Student: The target is a HicB-like antitoxin domain-containing protein from Candidatus Magnetobacterium casensis: MLLLKILAKQGIIAESRDYKVLMKLDGGEMREVILYPGEDGYWVVECPSLPGCVSQGKTKKEAIKNIKEAISCYIHALEEDNLPVPKEKFEVSVVVI

The starting binder is a nanobody: QVQLVESGGGLVQPGGSLRLSCVASGFTLRFYLMNWFRQAPGKEREFVAGVNAFSSITYYADSVKGRFTVSRDDAKNTVYLQMNSLKPEDTGVYYCKRAGTIRTPELWGQGTQVTVSS

Predicted starting complex, target first:
């Protein structure tokens, strides 16, 4: 069994069943997301560049759709509040250990 | 200090209703996926319901679908679980959970007891 970990600065780690997906938002901005099976039987997806931005779905496809919407709403909420929007820094790496 | 506090549990007859609340302190609920779990004595903790941030899309365990409704009020930093048509198998301690991320651990409340008994 291959043990796959994502090594990233500041403790971003993913395992062999996790997926890194590069997502293009409607405005052309790119965000990395990490997709993995959750404990509750749903697929969990999170956007590491936006603190706390996590969604879930019954399928991988649904989870990806949900996080895309959540990212857009997250950024919009920050902009409405005149708060800085964290930049995507492409810090998520997938490695075999 | 960061915490979740559940309330609204109690003793209820089968067919009755309860509304649970989960109040968040020390962080803004708005940005987080929030879930409810329950645990009966001697059993593993099981998923009950969840509500996504922003979109407020909801998910339910098959055993509660159609009877329970999860919702959120981000202005009050609170998540709710409306439980209708309660059955004895719904008995347990109900926990509110803030979903964890790679950077932050998951956060659990202390739980509130729900007992459905005739």
């Amino acid at each position: 069994m291959l043990l796959l970990k994502i090594l990233a600065k500041q403790g971003i780690i993913a395992e062999s069943r996790d997926y890194k997906v590069l997502m293009k938002l409607d405005g052309g901005e790119m965000r990395e997301v990490i997709l993995y099976p959750g404990e509750d039987g749903y697929w969990v997806v999170e956007c590491p560049s936006l603190p706390g931005c996590v969604s879930q779905g019954k399928t991988k496809k649904e989870a990806i759709k949900n996080i895309k919407e959540a990212i857009s709403c997250y950024i919009h909420a920050l902009e409405e509040d005149n708060l800085p929007v964290p930049k995507e820094k492409f810090e998520v790496s997938v490695v075999v250990i | 200090q960061v915490q979740l506090v559940e309330s609204g549990g109690g003793l209820v007859q089968p067919g009755g209703s309860l509304r649970l609340s989960c109040v968040a302190s020390g962080f803004t609920l708005r940005f987080y996926l929030m879930n409810w779990f329950r645990q009966a004595p001697g059993k593993e903790r099981e998923f009950v319901a969840g509500v996504n941030a922003f979109s407020s899309i909801t998910y339910y365990a098959d055993s509660v679908k159609g009877r329970f409704t999860v919702s959120r009020d981000d202005a009050k930093n609170t998540v709710y679980l409306q439980m209708n048509s309660l059955k004895p198998e719904d008995t347990g301690v109900y926990y509110c959970k803030r979903a964890g991320t790679i950077r932050t651990p998951e956060l659990w409340g202390q739980g509130t007891q729900v007992t459905v008994s005739s």

Where do they meet?

Tutor: The site spans the target's Cys47–Cys53 loop, the following strand through Gly57, nearby Tyr42 and Glu46, and a helix from Asn66 to Glu80. Numbering is sequential along each chain, without an antibody scheme. All structures and binding effects here come from computation rather than experiment.

Student: Take the binder replacements p.Phe54Asn and p.Arg103His. In CDR2, Phe54 rests against target Cys73 and Tyr74; in CDR3, Arg103 touches target Ile12 and forms a salt bridge with Glu91.

Tutor: This design is inferior by the score, so the start remains the current lead. No reliable binding arrangement emerges, and neither replacement can be blamed alone.

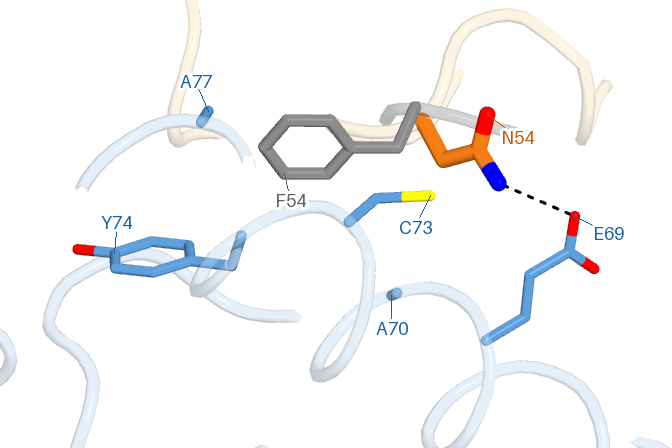
The p.Phe54Asn replacement near target Cys73 and Tyr74, with the old side chain gray, the new one orange and target residues blue. Here and below, any dashes link polar atoms that lie close in one sampled model; the description keeps to bonds found in a majority of the models.

Student: What about p.Ser55Asn with p.Thr101Asn? Ser55 in CDR2 grazes target Glu69, while Thr101 in CDR3 meets target Gly52 and Val54.

Tutor: The pair is predicted to stabilize the complex and becomes the current lead. Asn55 hydrogen-bonds to target Asn66, and Asn101 to the target backbone at Cys47, Leu50 and Gly52. Amides both donate and accept hydrogen bonds, which probably suits these polar partners.

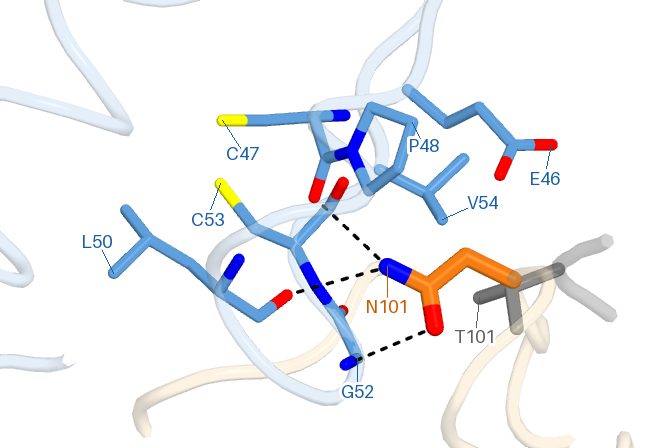
The p.Thr101Asn replacement beside target Cys47, Leu50 and Gly52.

Student: And p.Ile57Ala with p.Tyr59Thr, in CDR2? Ile57 brushes target Glu62 and Asn66. Tyr59 lies against target Tyr42 and hydrogen-bonds to Glu62, Asn66 and the Gln56 backbone.

Tutor: The modelled interaction gets stronger, and both are kept. Ala57 just reaches target Asn66, Thr59 touches Tyr42 and Gln56, and binder Asn35 gains a hydrogen bond to Gln56. Losing the tyrosine's bonds is no obvious advantage; perhaps smaller residues let the binder settle better.

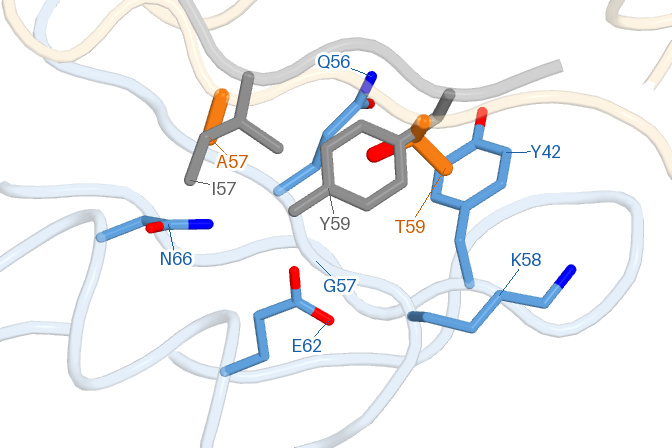
The p.Tyr59Thr and p.Ile57Ala replacements near target Tyr42, Gln56 and Asn66.

Student: Phe54 now touches target Ala70, Cys73 and Tyr74. What does p.Phe54Leu do?

Tutor: It is expected to give a much weaker binder. Leu54 retains only Cys73, and binder Asn55 and Asn101 lose hydrogen bonds, so the branched side chain may unsettle the wider interface.

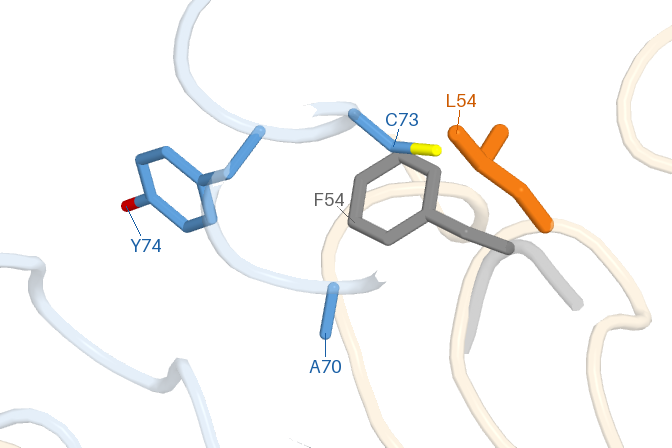
The p.Phe54Leu replacement facing target Ala70, Cys73 and Tyr74.

Student: Consider p.Leu33Phe with p.Asn55Tyr. Leu33 in CDR1 covers target Val54, Ser55 and Gln56; Asn55 hydrogen-bonds to target Asn66 and Glu69.

Tutor: They are computed to be highly unfavorable, with no dependable docking. Two added rings may crowd the site, though their effects cannot be separated.

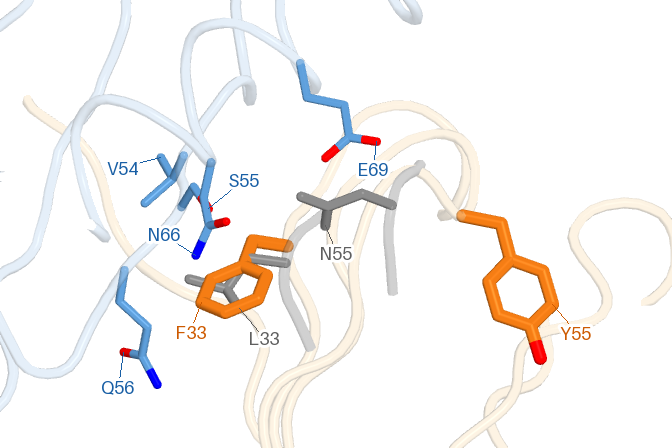
The p.Leu33Phe and p.Asn55Tyr replacements near target Val54, Gln56, Asn66 and Glu69.

Student: How does p.Phe54Val fare, replacing the ring against target Ala70, Cys73 and Tyr74?

Tutor: By the score, it is far inferior. Val54 still reaches Cys73 and Tyr74, but binder Asn55 again loses its bond to target Asn66. Hydrophobic contact with this helix seems insufficient by itself.

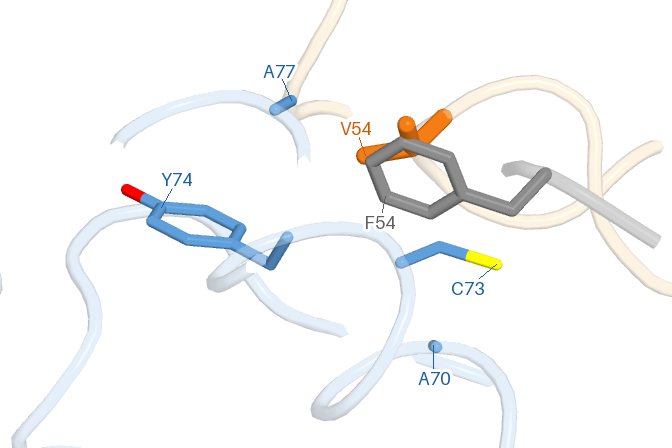
The p.Phe54Val replacement beside target Cys73 and Tyr74.

Student: Arg103 now bonds to the target's Pro48 backbone and pairs with Glu91. What follows from p.Arg103Tyr?

Tutor: The modelled interaction gets much weaker. Tyr103 keeps the backbone bond and lies against target Pro48 and Pro51, but the salt bridge disappears and CDR1 loses contacts. Lost charge or a stiffer side chain could be responsible.

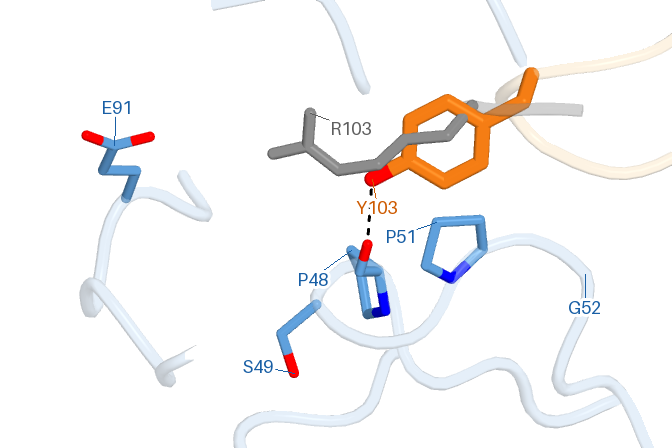
The p.Arg103Tyr replacement with target Pro48, Pro51 and Glu91.

Student: What of p.Arg30Asp with p.Tyr32Asp, in CDR1? Arg30 skims target Ala77, Glu80 and Asp81, and Tyr32 leans on target Gly52.

Tutor: They are predicted to destabilize the complex greatly, leaving no credible placement. Asp30 would face acidic target residues, so repulsion is plausible, but losing the tyrosine may also matter.

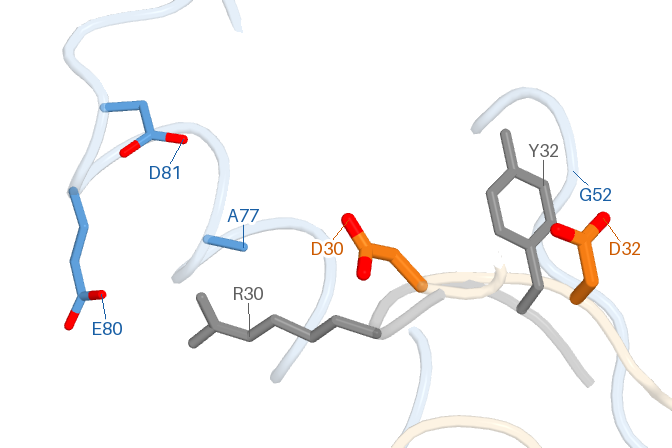
The p.Arg30Asp and p.Tyr32Asp replacements near target Gly52, Glu80 and Asp81.

Student: Suppose p.Leu33Arg joins p.Phe54Ile. Leu33 covers the target's Val54–Gln56 stretch, and Phe54 meets its helix.

Tutor: A far weaker binder is expected. Arg33 hydrogen-bonds to target Gly52 and Gln56, and Ile54 touches Cys73, Tyr74 and Ala77. However, the binder shifts, and its Asn52, Asn55 and Asn101 each lose a hydrogen bond, apparently a poor exchange.

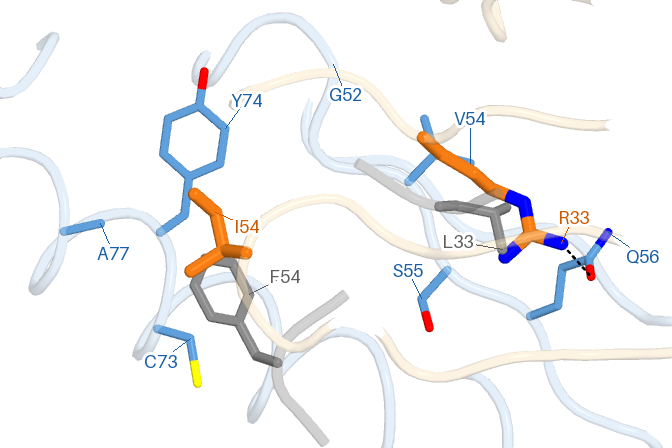
The p.Leu33Arg and p.Phe54Ile replacements near target Gly52, Gln56, Cys73 and Tyr74.

Student: And p.Leu33Tyr alone, over target Val54, Ser55 and Gln56?

Tutor: That is computed to be very unfavorable. Tyr33 keeps those contacts and hydrogen-bonds to Gln56, but binder Asn35 loses its bond to Gln56, and Asn101 loses target Gly52. The ring probably displaces useful neighbors.

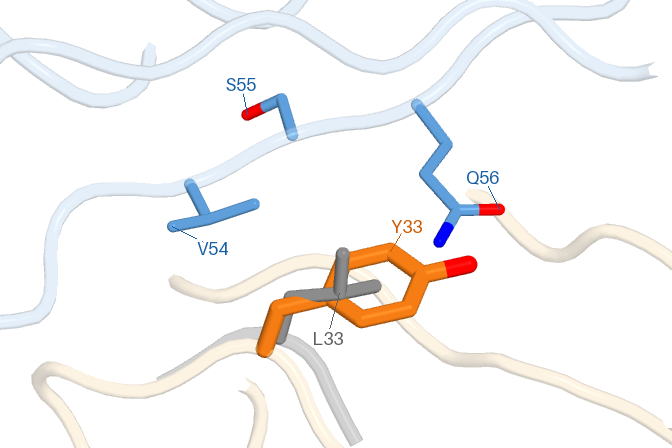
The p.Leu33Tyr replacement over target Val54, Ser55 and Gln56.

Student: What happens with p.Asn52Ser and p.Phe54Tyr? Asn52 in CDR2 touches target Ser55 and bonds to the Gln56 backbone; Phe54 meets target Ala70, Cys73 and Tyr74.

Tutor: The design is greatly inferior by the score. Without a trustworthy modelled arrangement, contacts cannot explain why.

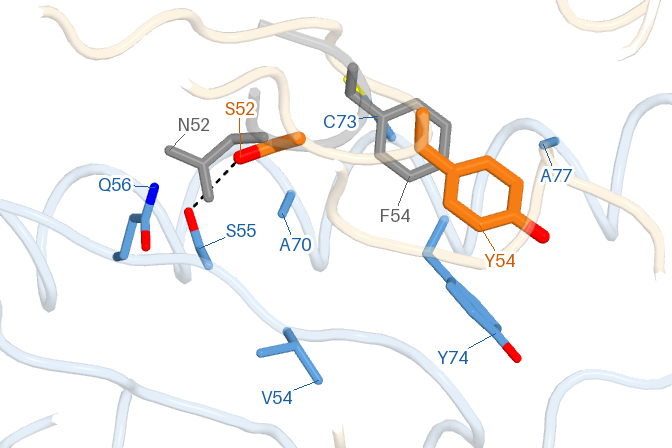
The p.Phe54Tyr and p.Asn52Ser replacements near target Ser55, Gln56, Cys73 and Tyr74.

Student: Then what about p.Asn52Ser alone, at that contact with target Ser55 and Gln56?

Tutor: It is predicted to destabilize the complex severely. Ser52 only grazes the strand, and the bond to the Gln56 backbone is gone. Serine is probably too short, and this replacement could suffice to explain the preceding result.

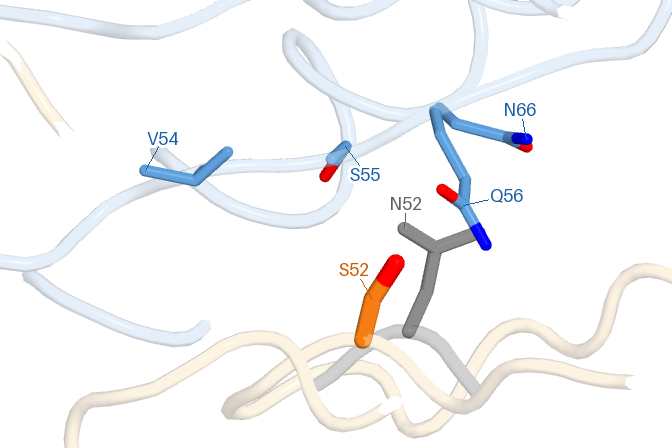
The p.Asn52Ser replacement beside target Val54, Ser55 and Gln56.

Student: Take p.Tyr32Arg with p.Asn55Glu. Tyr32 touches target Gly52, and Asn55 bonds to target Asn66 and Glu69.

Tutor: The modelled interaction becomes far weaker. Arg32 still meets Gly52, but Glu55 has no lasting target contact. Repulsion from Glu69 is plausible, although the arginine may contribute too.

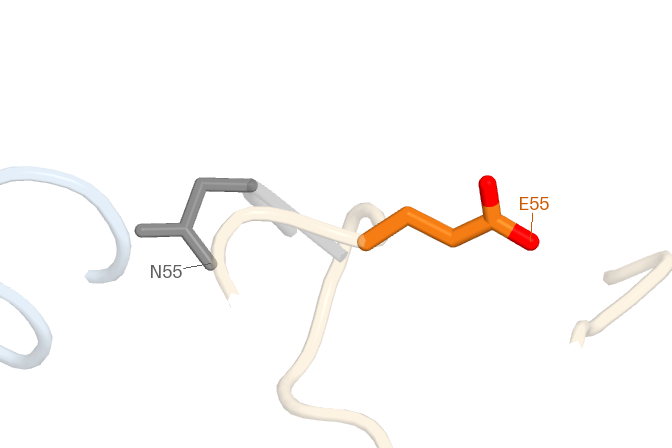
The p.Asn55Glu replacement, with the old binder overlaid on the new pose and no target residue near enough to draw.

Student: How about p.Asn35Gln with p.Ile102Leu? Asn35 in CDR1 bonds to target Gln56; Ile102 in CDR3 touches target Pro48 and makes a backbone bond to Glu46.

Tutor: The score is essentially unchanged, and the current lead stays. Both hydrogen bonds survive, while Leu102 touches target Ile6 instead of Pro48. Similar chemistry seems to do similar work.

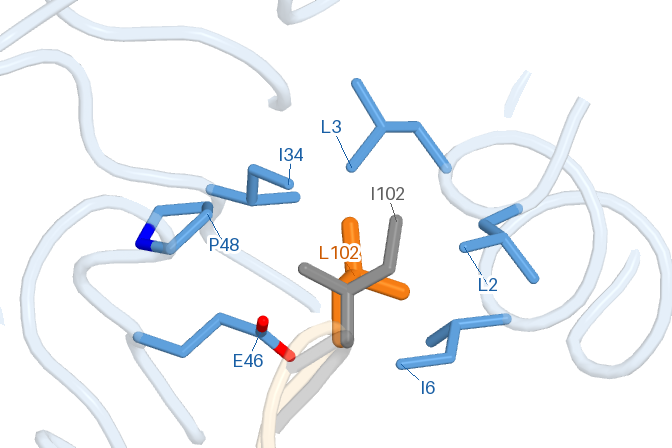
The p.Ile102Leu replacement near target Ile6, Glu46 and Pro48.

Student: And the reversions p.Asn55Ser and p.Asn101Thr? Asn55 bonds to target Asn66 and Glu69, and Asn101 to the target backbone at Cys47, Leu50 and Gly52.

Tutor: A weaker binder is expected. Ser55 touches Glu69 and Thr101 touches target Glu46, Gly52 and Val54, but those hydrogen bonds vanish. This supports the asparagines as a pair, without ranking them.

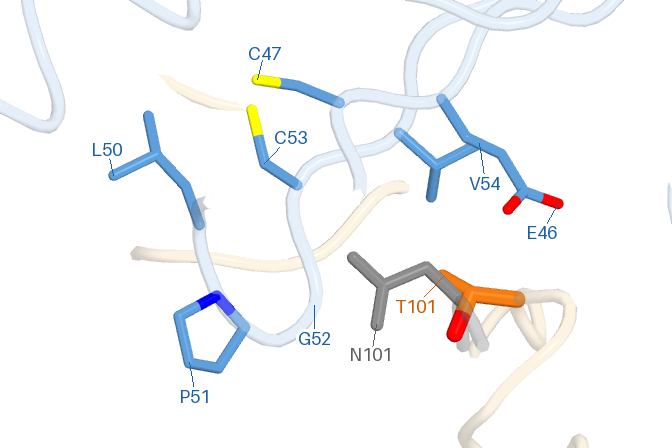
The p.Asn101Thr replacement beside target Cys47, Leu50 and Gly52.

Student: What does p.Phe54Gly do to the contact with target Ala70, Cys73 and Tyr74?

Tutor: It is computed to be favorable, making this the current lead. Gly54 only skims the helix, while binder Asn52 gains contact with target Asn66. Since leucine and valine fare poorly, smaller size alone is no explanation; glycine's backbone freedom may let CDR2 fit better.

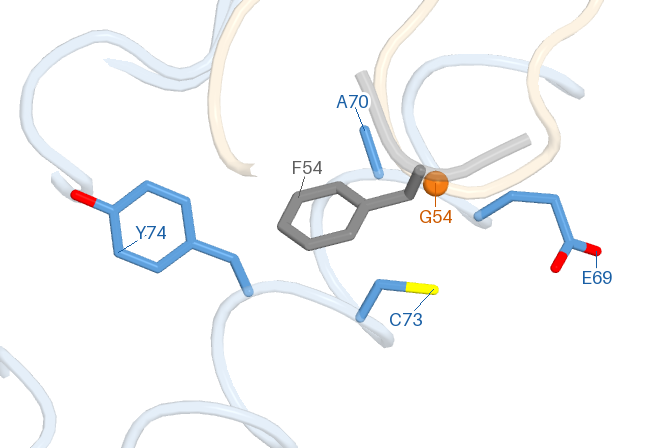
The p.Phe54Gly replacement facing target Glu69, Ala70, Cys73 and Tyr74.

Student: Consider p.Asn52Thr with p.Gly54Thr. Asn52 touches target Ser55 and Asn66 and bonds to the Gln56 backbone; Gly54 brushes target Glu69, Ala70 and Cys73.

Tutor: These are predicted to destabilize the complex greatly, and no convincing docking results. Losing either the amide or glycine's flexibility could account for it.

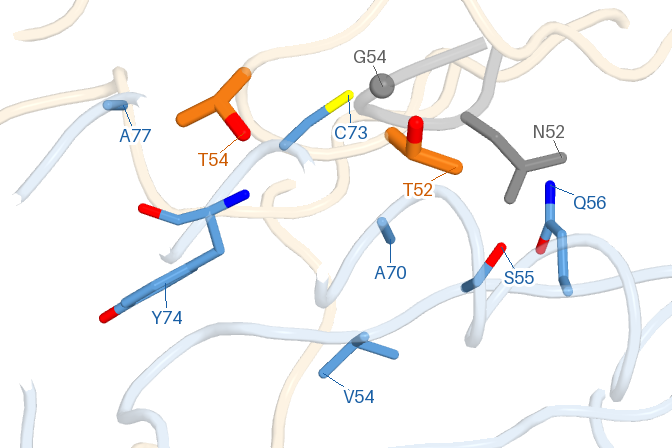
The p.Asn52Thr and p.Gly54Thr replacements near target Ser55, Gln56, Ala70 and Cys73.

Student: What about p.Leu33Pro with p.Thr59Ser? Leu33 covers target Val54 through Gln56, and Thr59 touches target Tyr42.

Tutor: The pair is far inferior by the score, with the binder's placement unresolved. Proline may distort the backbone and serine lacks threonine's methyl group, but neither effect is isolated.

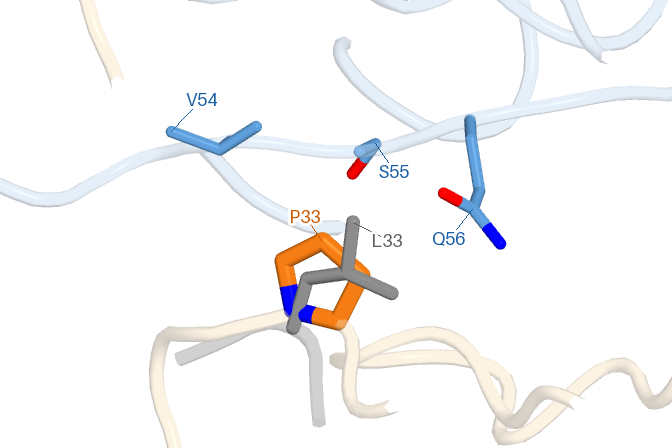
The p.Leu33Pro replacement over target Val54, Ser55 and Gln56.

Student: And p.Phe31Ile with p.Glu106Asp? Phe31 in CDR1 meets target Tyr74 and Ala77, while Glu106 in CDR3 has no persistent target contact.

Tutor: The modelled interaction gets stronger, and both are kept. Ile31 retains Tyr74, Asp106 makes no stable contact, and binder Arg30 gains a salt bridge with target Glu80. Less bulk at 31 might make room for that, though either replacement could contribute.

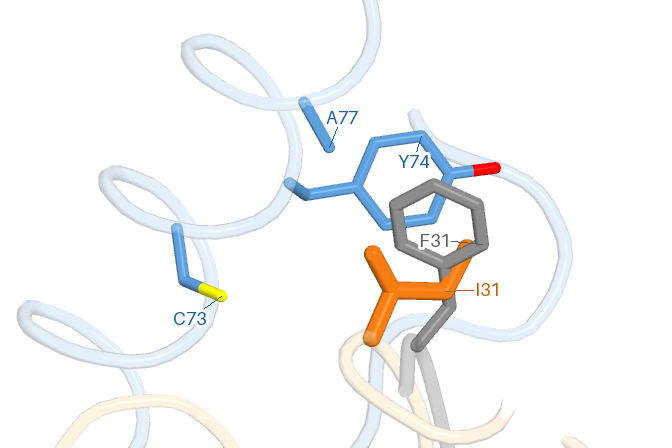
The p.Phe31Ile replacement beside target Cys73, Tyr74 and Ala77.

Student: Which design is best overall?

Tutor: That last one, which is far superior to the start by the score and has a confidently modelled interface. It carries p.Phe31Ile, p.Phe54Gly, p.Ser55Asn, p.Ile57Ala, p.Tyr59Thr, p.Thr101Asn and p.Glu106Asp.

Its sequence is: QVQLVESGGGLVQPGGSLRLSCVASGFTLRIYLMNWFRQAPGKEREFVAGVNAGNSATTYADSVKGRFTVSRDDAKNTVYLQMNSLKPEDTGVYYCKRAGNIRTPDLWGQGTQVTVSS

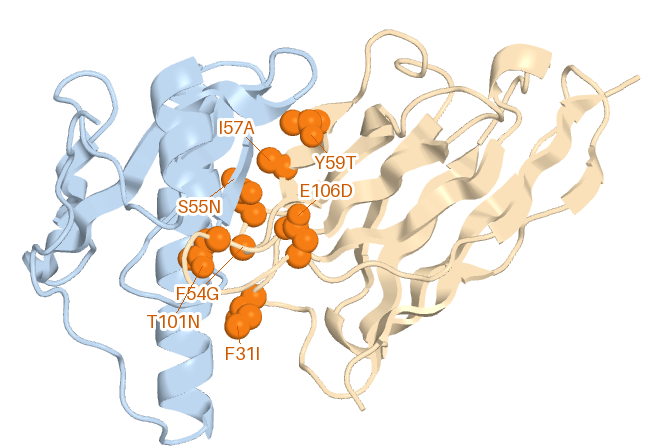
The whole final complex, with the target pale blue, the binder pale orange and side chains differing from the start as orange spheres.

Student: So what does this target want from a binder?

Tutor: The predictions favor well-placed amides: binder Asn52 at the target's Gln56 backbone and, tested together, Asn55 at Asn66 and Asn101 at the Cys47–Cys53 loop. Binder position 35 can offer either asparagine or glutamine to target Gln56.

Around these, they favor Leu33 over the target strand, Gly54 facing the helix, and the smaller pair Ala57 and Thr59. In the binder, Ile31 supplies a hydrophobic contact with target Tyr74, Arg30 complements Glu80, and Arg103 is preferred to tyrosine beside Pro48.

The predictions argue against tyrosine at 33, serine at 52, and leucine or valine at 54. Less certainly, since the evidence comes from paired replacements, they discourage acidic residues at 30 and 55, where the target is itself acidic.